# Design review: a minibinder for a Myxococcia PPC domain-containing protein

A tryptophan on a short, alanine-rich helix is the landmark of this site on the target, a PPC domain-containing protein from Myxococcia. Lysine-rich strands and loops make up much of the remaining surface. All structures and binding outcomes here are computed, not measured at the bench.

Target sequence: MTVPKGTSSVEASASRHIVGRVFHGSGLQEAFRNLVDEHGLRTAWVSAIGAFEWIELTEYNQSDRRYEGAHRFERCELLSMQGNLSERDGEPFWHLHATVSLREGERDVTYGGHVVDGSVFALEFRIDCFDELELRRDHDDATGLQLWANLEAQAAGPQVLPAPGAAPEGVPTEATWAMAAELSARAEPAASLEYKPEKGDWIEHVKFGLCKIEGLTGDGVCIIKLPDARRKKIKIDALQVLAPRSDGERRVFPVRPKPKG

Starting binder, 91 residues: SDDDDFDNLSPAEQRRAIAFLYAVAIALDDDDEEEVRGMSEAERVERFKRRLQRALGISDARLMRLLRAASGGLVPGEEYLEPLALYYFPI

Structure prediction before any mutation:
């Protein structure tokens, strides 16, 4: 067992930014769900300021491992709302925290917490989108919360492959840039273990995608079938073949360039 | 010019240049079997170099420094070209 790092993270770039507002009288959660549908959002961060006709805030009781009953605050300024969008139980989920202020007697008072819902008076937002990430929340035994569970898989596993496409030769798309940035960040020395895929196994190739090995010619060359059904010969002995993963009933070997040195 | 000197780039600019190399390599079209028929492995590697260099718009010297950086400094750029060619443009 290794000493825990204390963090789990993945490097990413924002793919796009969405700036907008929520109209007076709108339900907060309903408006944010509509933004998910309108813009095809999966993973994002949001910042917002404004004012609420009302907002319900709660906080997590760490001893009891549950949320307290929500408190409703009316006609308040939204000083700051921050949150993120990820998947929970197969659905998009906005995890939002807010700080609001309101006049109580002759004093201005600030309250904060986890946002349950609200009705907007005015709200202006910026959404930073991470279209290449697919973050999922799962139960965390240590806290009782549903927290991001698949960050390491994002960093170690899937190569975001460009769609087979009509892009002009040598002109990168945004998806290609994201993939290339990830490749440049994780260039590793050659692995000490050699793996030898067999007929029926799969390789994961950054350019060609997930390819099935249909035959071996016996001289370090294999025949692969690309996702678009084309077949190619590849000199597998000239590639670095990494440890396989199981993908259903498929054994999938990532492959990389093999520097000699 | 200073703009062509890879070693004068900041670490962030160097990482971006390496990312550009990979982005271009991914974006290049596959070789047509008929175009490469009869070519030796060395000829195919040279063809890959010319296509890559044309798409990147850089000199030989700049390409070699970029390739060395992309290998993590493990090998000279000339020795990383073949591994990339065999990976991105198989037989």
């Amino acid at each position: 067992m290794t000493v825990p790092k204390g963090t789990s993270s993945v490097e990413a770039s924002a793919s796009r930014h969405i700036v907008g507002r929520v109209f007076h009288g709108s339900g907060l959660q309903e408006a944010f769900r509509n933004l998910v549908d309108e813009h095809g959002l999966r993973t994002a961060w949001v910042s917002a300021i404004g004012a609420f006709e009302w907002i319900e805030l709660t906080e997590y009781n760490q001893s009891d491992r549950r949320y307290e009953g929500a408190h409703r605050f009316e006609r308040c300024e939204l000083l700051s709302m921050q949150g993120n969008l990820s998947e929970r139980d197969g659905e998009p989920f906005w995890h939002l925290h807010a700080t609001v202020s309101l006049r109580e007697g002759e004093r201005d008072v600030t309250y904060g917490g986890h946002v349950v819902d609200g009705s907007v008076f005015a709200l202006e937002f910026r959404i930073d989108c991470f279209d290449e990430l697919e973050l999922r929340r799962d139960h965390d035994d240590a806290t009782g919360l549903q927290l991001w569970a698949n960050l390491e898989a994002q960093a170690a596993g899937p190569q975001v492959l460009p769609a087979p496409g009509a892009a002009p030769e040598g002109v990168p798309t945004e998806a290609t840039w994201a993939m290339a940035a990830e490749l440049s960040a994780r260039a590793e020395p050659a692995a000490s273990l050699e793996y030898k895929p067999e007929k029926g196994d799969w390789i994961e190739h950054v350019k060609f995608g997930l390819c099935k090995i249909e035959g071996l010619t016996g001289d370090g060359v294999c025949i692969i079938k690309l996702p678009d059904a084309r077949r190619k010969k590849i000199k597998i002995d000239a590639l670095q073949v990494l440890a396989p993963r199981s993908d259903g009933e498929r054994r999938v070997f990532p492959v990389r360039p093999k520097p000699k040195g | 010019s200073d703009d062509d000197d890879f070693d004068n780039l900041s670490p962030a600019e160097q990482r971006r240049a390496i990312a550009f190399l990979y982005a271009v390599a991914i974006a290049l079209d596959d070789d047509d079997e008929e175009e490469v028929r009869g070519m030796s492995e060395a000829e195919r590697v040279e063809r890959f170099k010319r296509r890559l260099q044309r798409a990147l718009g850089i000199s030989d010297a700049r390409l070699m420094r970029l390739l060395r950086a992309a290998s993590g400094g493990l090998v000279p750029g000339e020795e990383y070209l073949e591994p990339l060619a065999l990976y991105y443009f198989p037989i």

Substitutions are always in the binder. Each round is compared with the baseline, the best design up to that point.

## Round 1

F20->V/A25->Q/Y87->I/P90->F alters both main contact regions. Binder F20 rests on target P172 and W177, A25 grazes K207, and P90 lies against F208 and I234. Y87 nestles among target H205, V206, L239 and V255 to P257, hydrogen-bonding to backbone there.

The set is predicted to hurt binding severely and is dropped. No reliable pose emerges. Losing the tyrosine's ring and hydroxyl is a plausible cause, but it is not isolated.

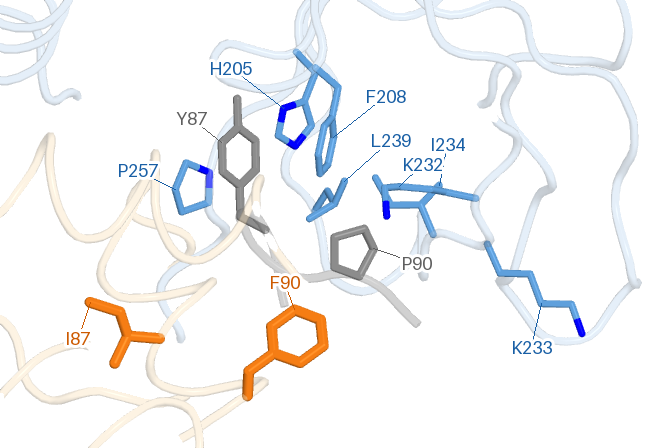
Y87->I/P90->F overlaid on the earlier pose near target H205, F208, I234 and P257, with old side chains gray, new ones orange and target residues blue. Throughout, dashed lines are the polar contacts of just the one model drawn; a bond that most other predictions lack is treated as absent in the text.

## Round 2

In F20->R/Q53->I/L86->I/I91->V, binder F20 starts on target P172 and W177, Q53 has no lasting contact, and L86 brushes A238. I91 pairs backbones with target K233.

The modelled variant is better able to bind and becomes the baseline. I86 settles on target A238, while V91 keeps the backbone pairing and adds V221 and K235. R20 and I53 make no lasting contact, and the pose moves binder I26 and A27 off the target's helix and nearby loop. Closer C-terminal packing may outweigh those losses.

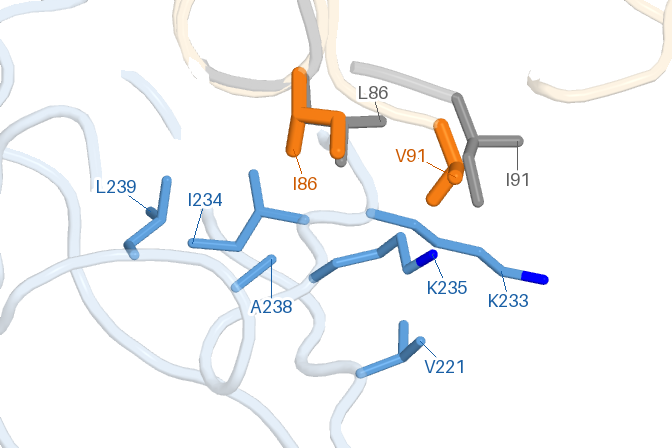
I91->V/L86->I beside target V221, K233, K235 and A238.

## Round 3

P83->A replaces a proline in the binder's fourth helix that leans on target K258.

Predicted affinity improves, and the alanine is kept. It only skims target K258 and P259, but binder I26 regains T176 and M179, and A27 regains G170. The benefit probably comes from reseating the binder, perhaps because alanine suits a helix better.

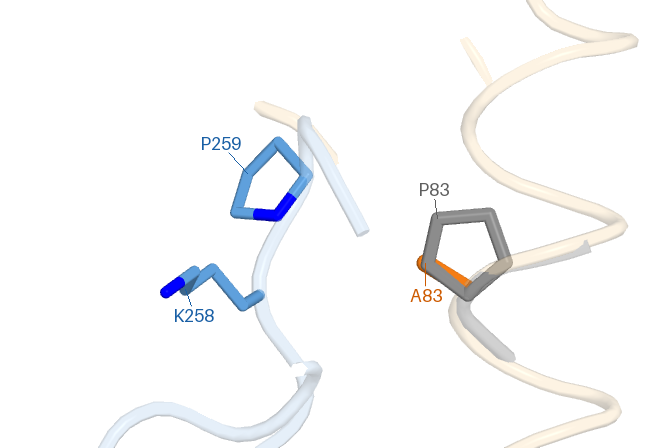
P83->A beside target K258 and P259.

## Round 4

F89->D puts an acid where the binder's phenylalanine barely reaches target K207.

With it, the complex is expected to be less stable, so F89 stays. D89 finds no partner. Binder D30 gains a salt bridge to target K207 but leaves F208, while L28 loses G170 and P90 loses K232. The ring may support neighbouring contacts indirectly.

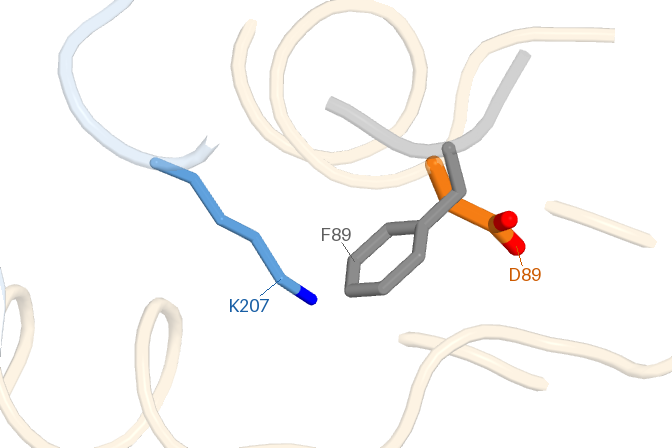
F89->D near target K207.

## Round 5

D30->N/L84->T changes binder D30, which touches target F208 and forms salt bridges with R230 and K232, and L84, which rests on P257.

The pair hurts computed binding and is set aside. Both new residues merely graze the target. Asparagine cannot form salt bridges and threonine offers less hydrocarbon to the proline, so either could be responsible.

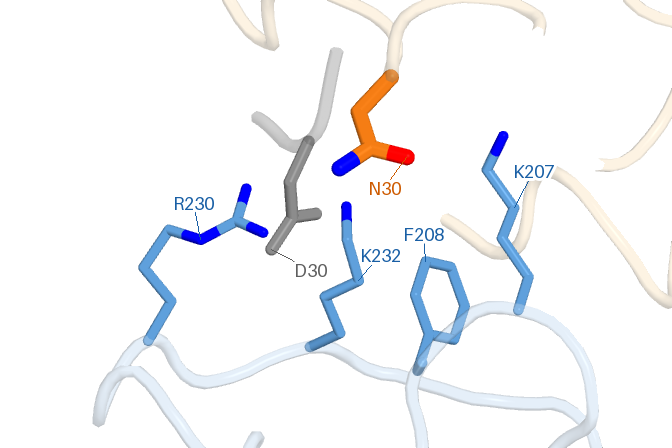
D30->N near target K207, F208, R230 and K232.

## Round 6

A12->N/R16->N/D30->I combines two binder positions lacking steady contacts with the same salt-bridging aspartate.

This variant is predicted to be less able to bind and is not kept. The asparagines brush target D141, and I30 barely reaches K207. Binder D31 picks up target K232, but P90 slips off F208 and I234. Together with round 5, this suggests that the basic patch prefers an acid at binder position 30, though neither round isolates it.

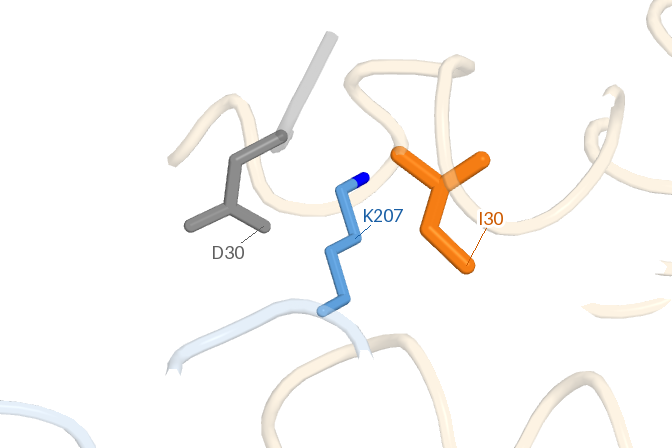
D30->I near target K207.

## Round 7

E13->A/I86->D replaces binder E13, which has no lasting contact, and I86, now only loosely touching target K235, A238 and L239.

Modelled affinity rises, and both substitutions carry forward. A13 stays clear, while D86 forms salt bridges with target K235 and K260. Binder D30 trades target F208 and K232 for K207. Charge pairing at position 86 is the likeliest explanation: unlike D89, this acid reaches the lysines.

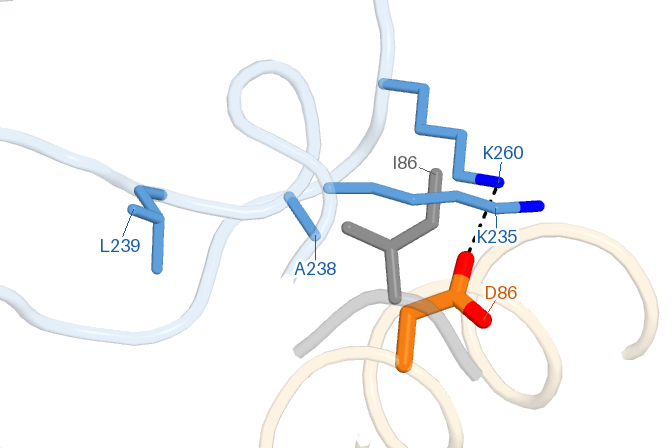
I86->D among target K235, A238, L239 and K260.

## Round 8

In S10->Y/R20->W/G57->L, binder S10 has no steady partner, R20 now lies on target W177, and G57 grazes target S15.

The complex is predicted to be far less stable, and the baseline holds. With no trustworthy pose, contacts cannot explain why. All three residues grow, so crowding or disruption of the glycine's loop is possible.

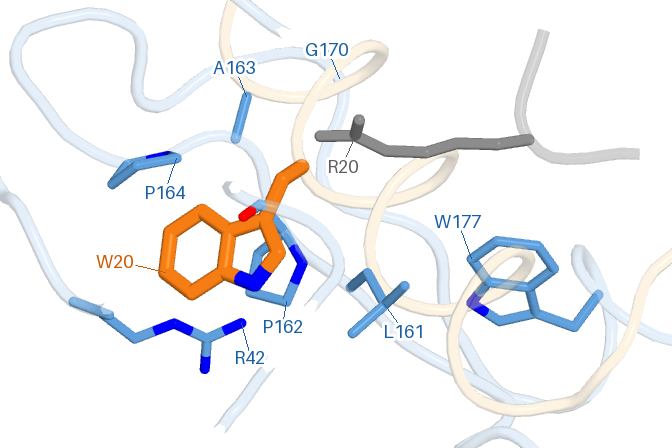
R20->W overlaid on the earlier pose near target P162, P164, G170 and W177.

## Round 9

Y22->L/V24->Y changes binder Y22, which covers target A180, L183 and S184, and V24, which skims G170 and P172.

The pair neither helps nor hurts predicted binding appreciably and is not adopted. L22 keeps the same partners, suggesting that nonpolar bulk suffices there. Y24 rests on target P172 and W177, but binder A27 loses G170, so gains and losses may cancel.

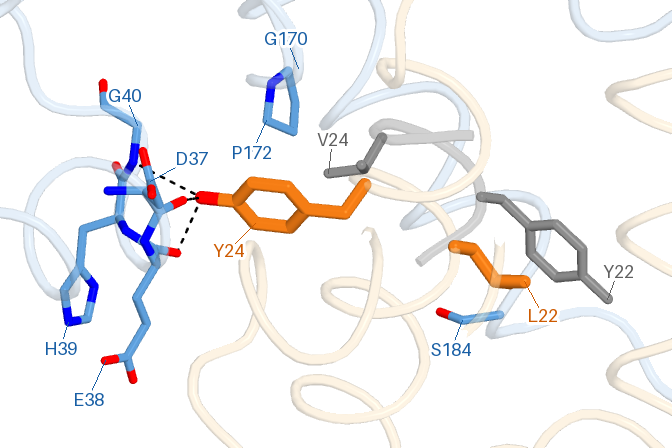
Y22->L/V24->Y near target G170, P172 and S184.

## Round 10

R51->N/Y87->H replaces binder R51, salt-bridged to target E169, and Y87, lodged between H205, L239 and P257.

The variant is expected to be far less able to bind and is discarded. No dependable pose is found. Histidine keeps a ring but cannot match the reach of tyrosine's hydroxyl. The echo of round 1 points to position 87, though the lost arginine may contribute.

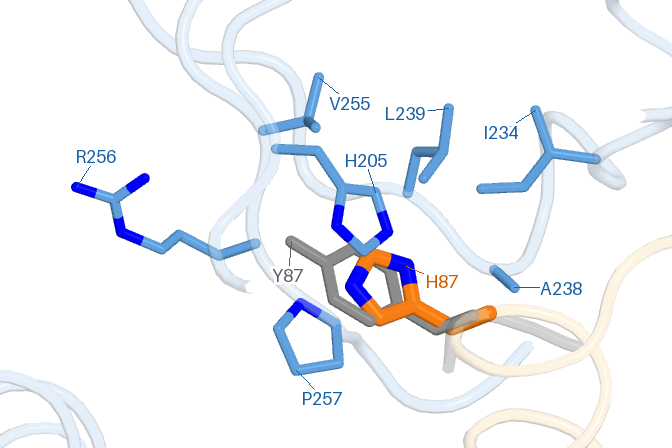
Y87->H overlaid on the earlier pose among target H205, L239, V255 and P257.

## Round 11

L74->Y/E79->Q/Y80->F concerns the target's C-terminal loop: binder L74 rests on P259, E79 grazes K260, and Y80 covers K258 and P259.

Computed affinity declines, so none is kept. Q79 hydrogen-bonds to the backbone of target K260, but Y74 loses contact and F80 retains only P259. The new bond apparently fails to repay the lost packing.

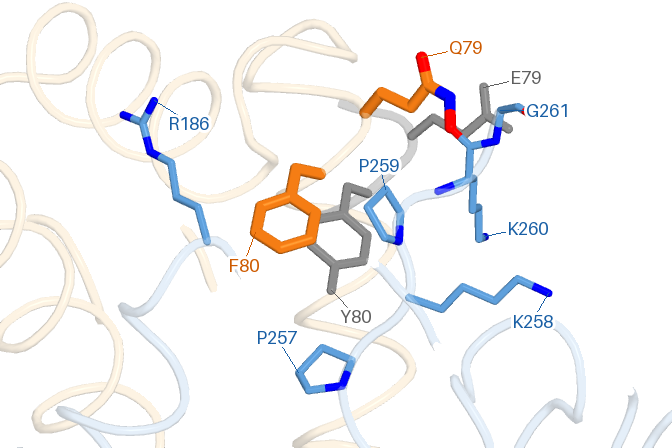
Y80->F/E79->Q along target P257 to K260.

## Round 12

In V75->Q/P76->S/Y88->F, binder V75 touches target P259, P76 has no lasting contact, and Y88 lies on K207.

The modelled complex is more stable and becomes the baseline. Q75 keeps target P259 and hydrogen-bonds to the K260 backbone, S76 stays free, and F88 adds L183. Binder I26 gains target A180 and a backbone hydrogen bond to K207. Shedding the hydroxyl may suit the nonpolar surface at L183, but the glutamine could equally explain the gain.

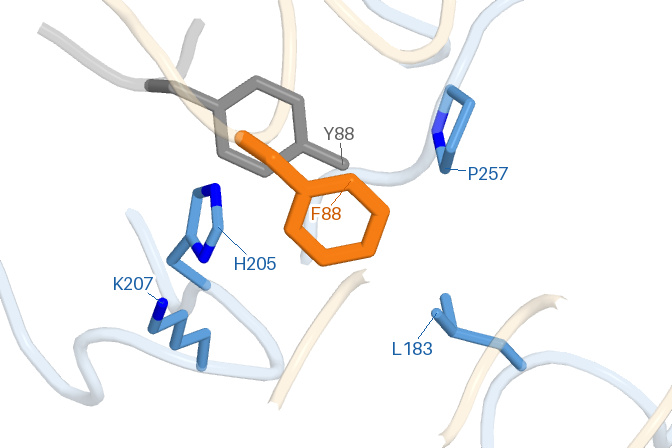
Y88->F near target L183, H205, K207 and P257.

## Round 13

D3->Y/E41->M/A70->Y changes binder D3, which has no steady partner, E41, salt-bridged to target K235, and A70, which brushes R186.

The set is predicted to hurt binding and is dropped. Y70 reaches target P259, but Y3 and M41 make no lasting contact, and binder D30 loses R230. Despite a new bridge from binder E33 to target K232, the broken charge pairs probably cost more than the ring adds.

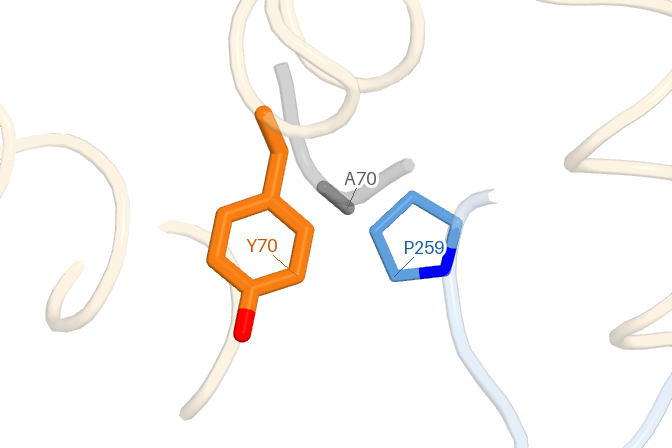
A70->Y beside target P259.

## Round 14

A23->Q enlarges a binder residue tucked against target P172 and W177.

The variant is computed to be less able to bind, so alanine stays. Q23 touches target W177 and A180 but not P172. Binder R20 loses target W177, V24 loses P172, and D29 loses its backbone hydrogen bond to E169. The longer side chain seems to wedge a close fit apart.

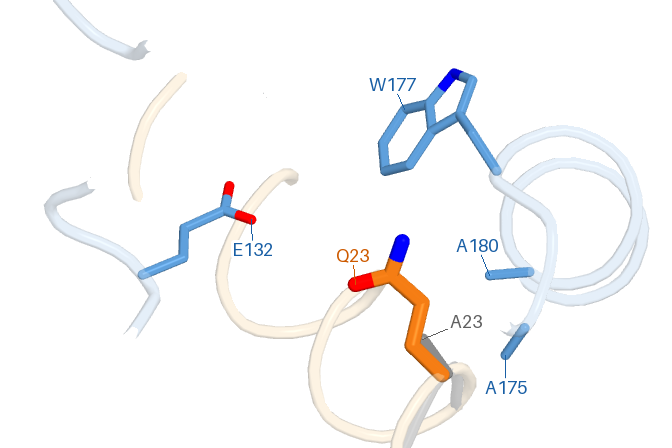
A23->Q near target A175, W177 and A180.

## Round 15

L28->M/R51->K changes two binder partners of target E169: L28 lies against it and R51 forms a salt bridge.

Predicted affinity falls, and the baseline stands. Both E169 contacts disappear, although M28 keeps its backbone hydrogen bond to target K207. Binder I26 loses its own hold on K207. Lysine preserves the charge but may lack the reach and geometry of arginine; the methionine could also be responsible.

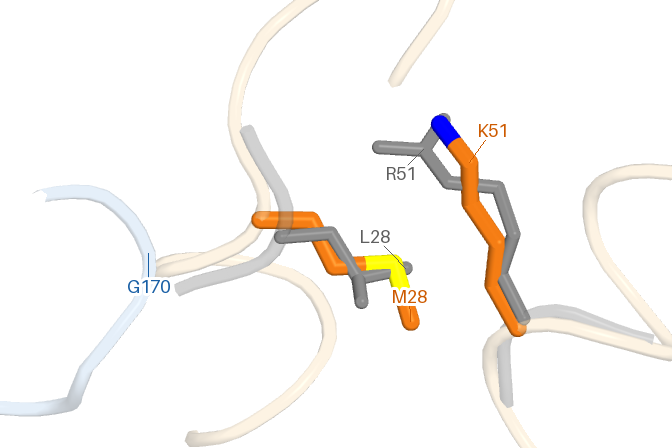
L28->M/R51->K near target G170.

## Round 16

D2->S alters a residue near the binder's N-terminus with no steady target contact.

The complex is expected to be about as stable as before, and D2 remains. The pose shifts, but serine likewise finds no partner, as fits a position outside the interface.

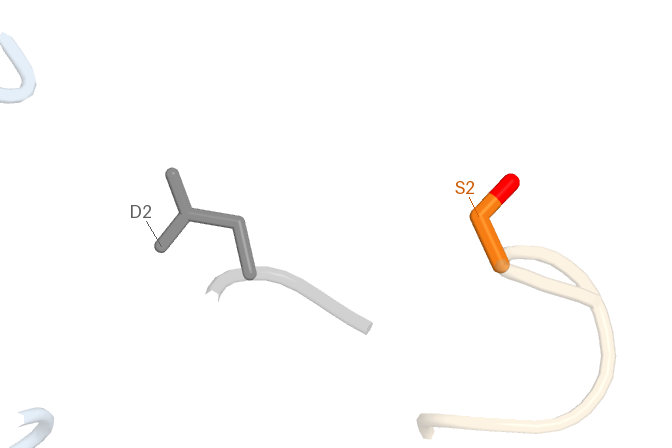
D2->S, with no target residue close enough to draw.

## Round 17

I53->M changes a residue in the binder's second helix that has no lasting target contact.

Predicted binding is essentially unchanged, and I53 stays. Methionine also makes no contact, so the choice between these nonpolar side chains seems to matter little.

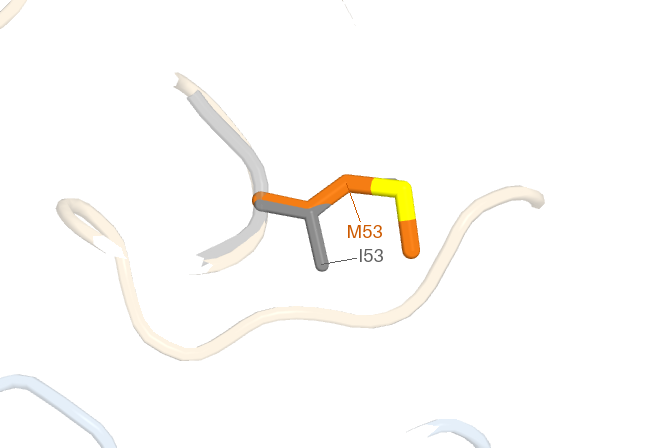
I53->M, with no target residue within drawing range.

## What this target wants

The best design comes from round 12, with a confidently modelled interface and far better predicted binding than the start. It carries E13->A/F20->R/Q53->I/V75->Q/P76->S/P83->A/L86->D/Y88->F/I91->V.

Final sequence: SDDDDFDNLSPAAQRRAIARLYAVAIALDDDDEEEVRGMSEAERVERFKRRLIRALGISDARLMRLLRAASGGLQSGEEYLEALADYFFPV

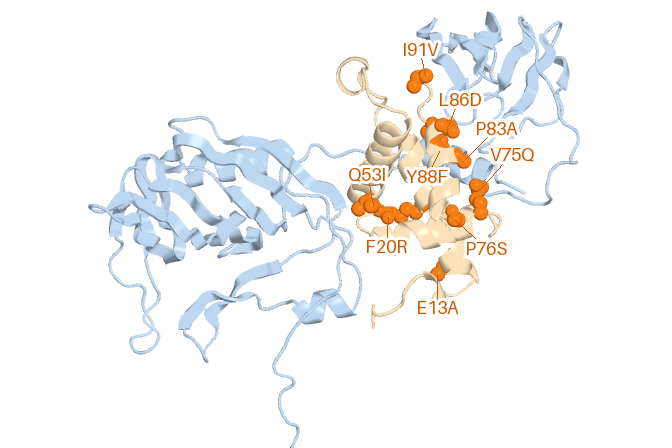
The final complex, with the target pale blue, the binder pale orange and side chains that differ from the start as orange spheres.

The predictions favor tyrosine at binder position 87, where it combines packing with hydrogen bonds to the target's backbone. Along the target's helix, they favor a small residue at binder 23 against W177, and nonpolar side chains at 22, 26 and 88 around L183. Binder L28 and V91 add backbone hydrogen bonds to target K207 and K233. Alanine is preferred to proline at binder 83, and the target's P257 to K260 loop is well served by Q75, Y80 and L84.

Charges are favored where they reach a partner: acids at binder 30, 41 and 86 for target K207, R230 and K235, and arginine at 51 for E169. These preferences, like that for Y87, rest on grouped substitutions.

The predictions argue against replacing binder Y87, enlarging A23, putting an acid in place of F89, or giving up established salt bridges for neutral side chains.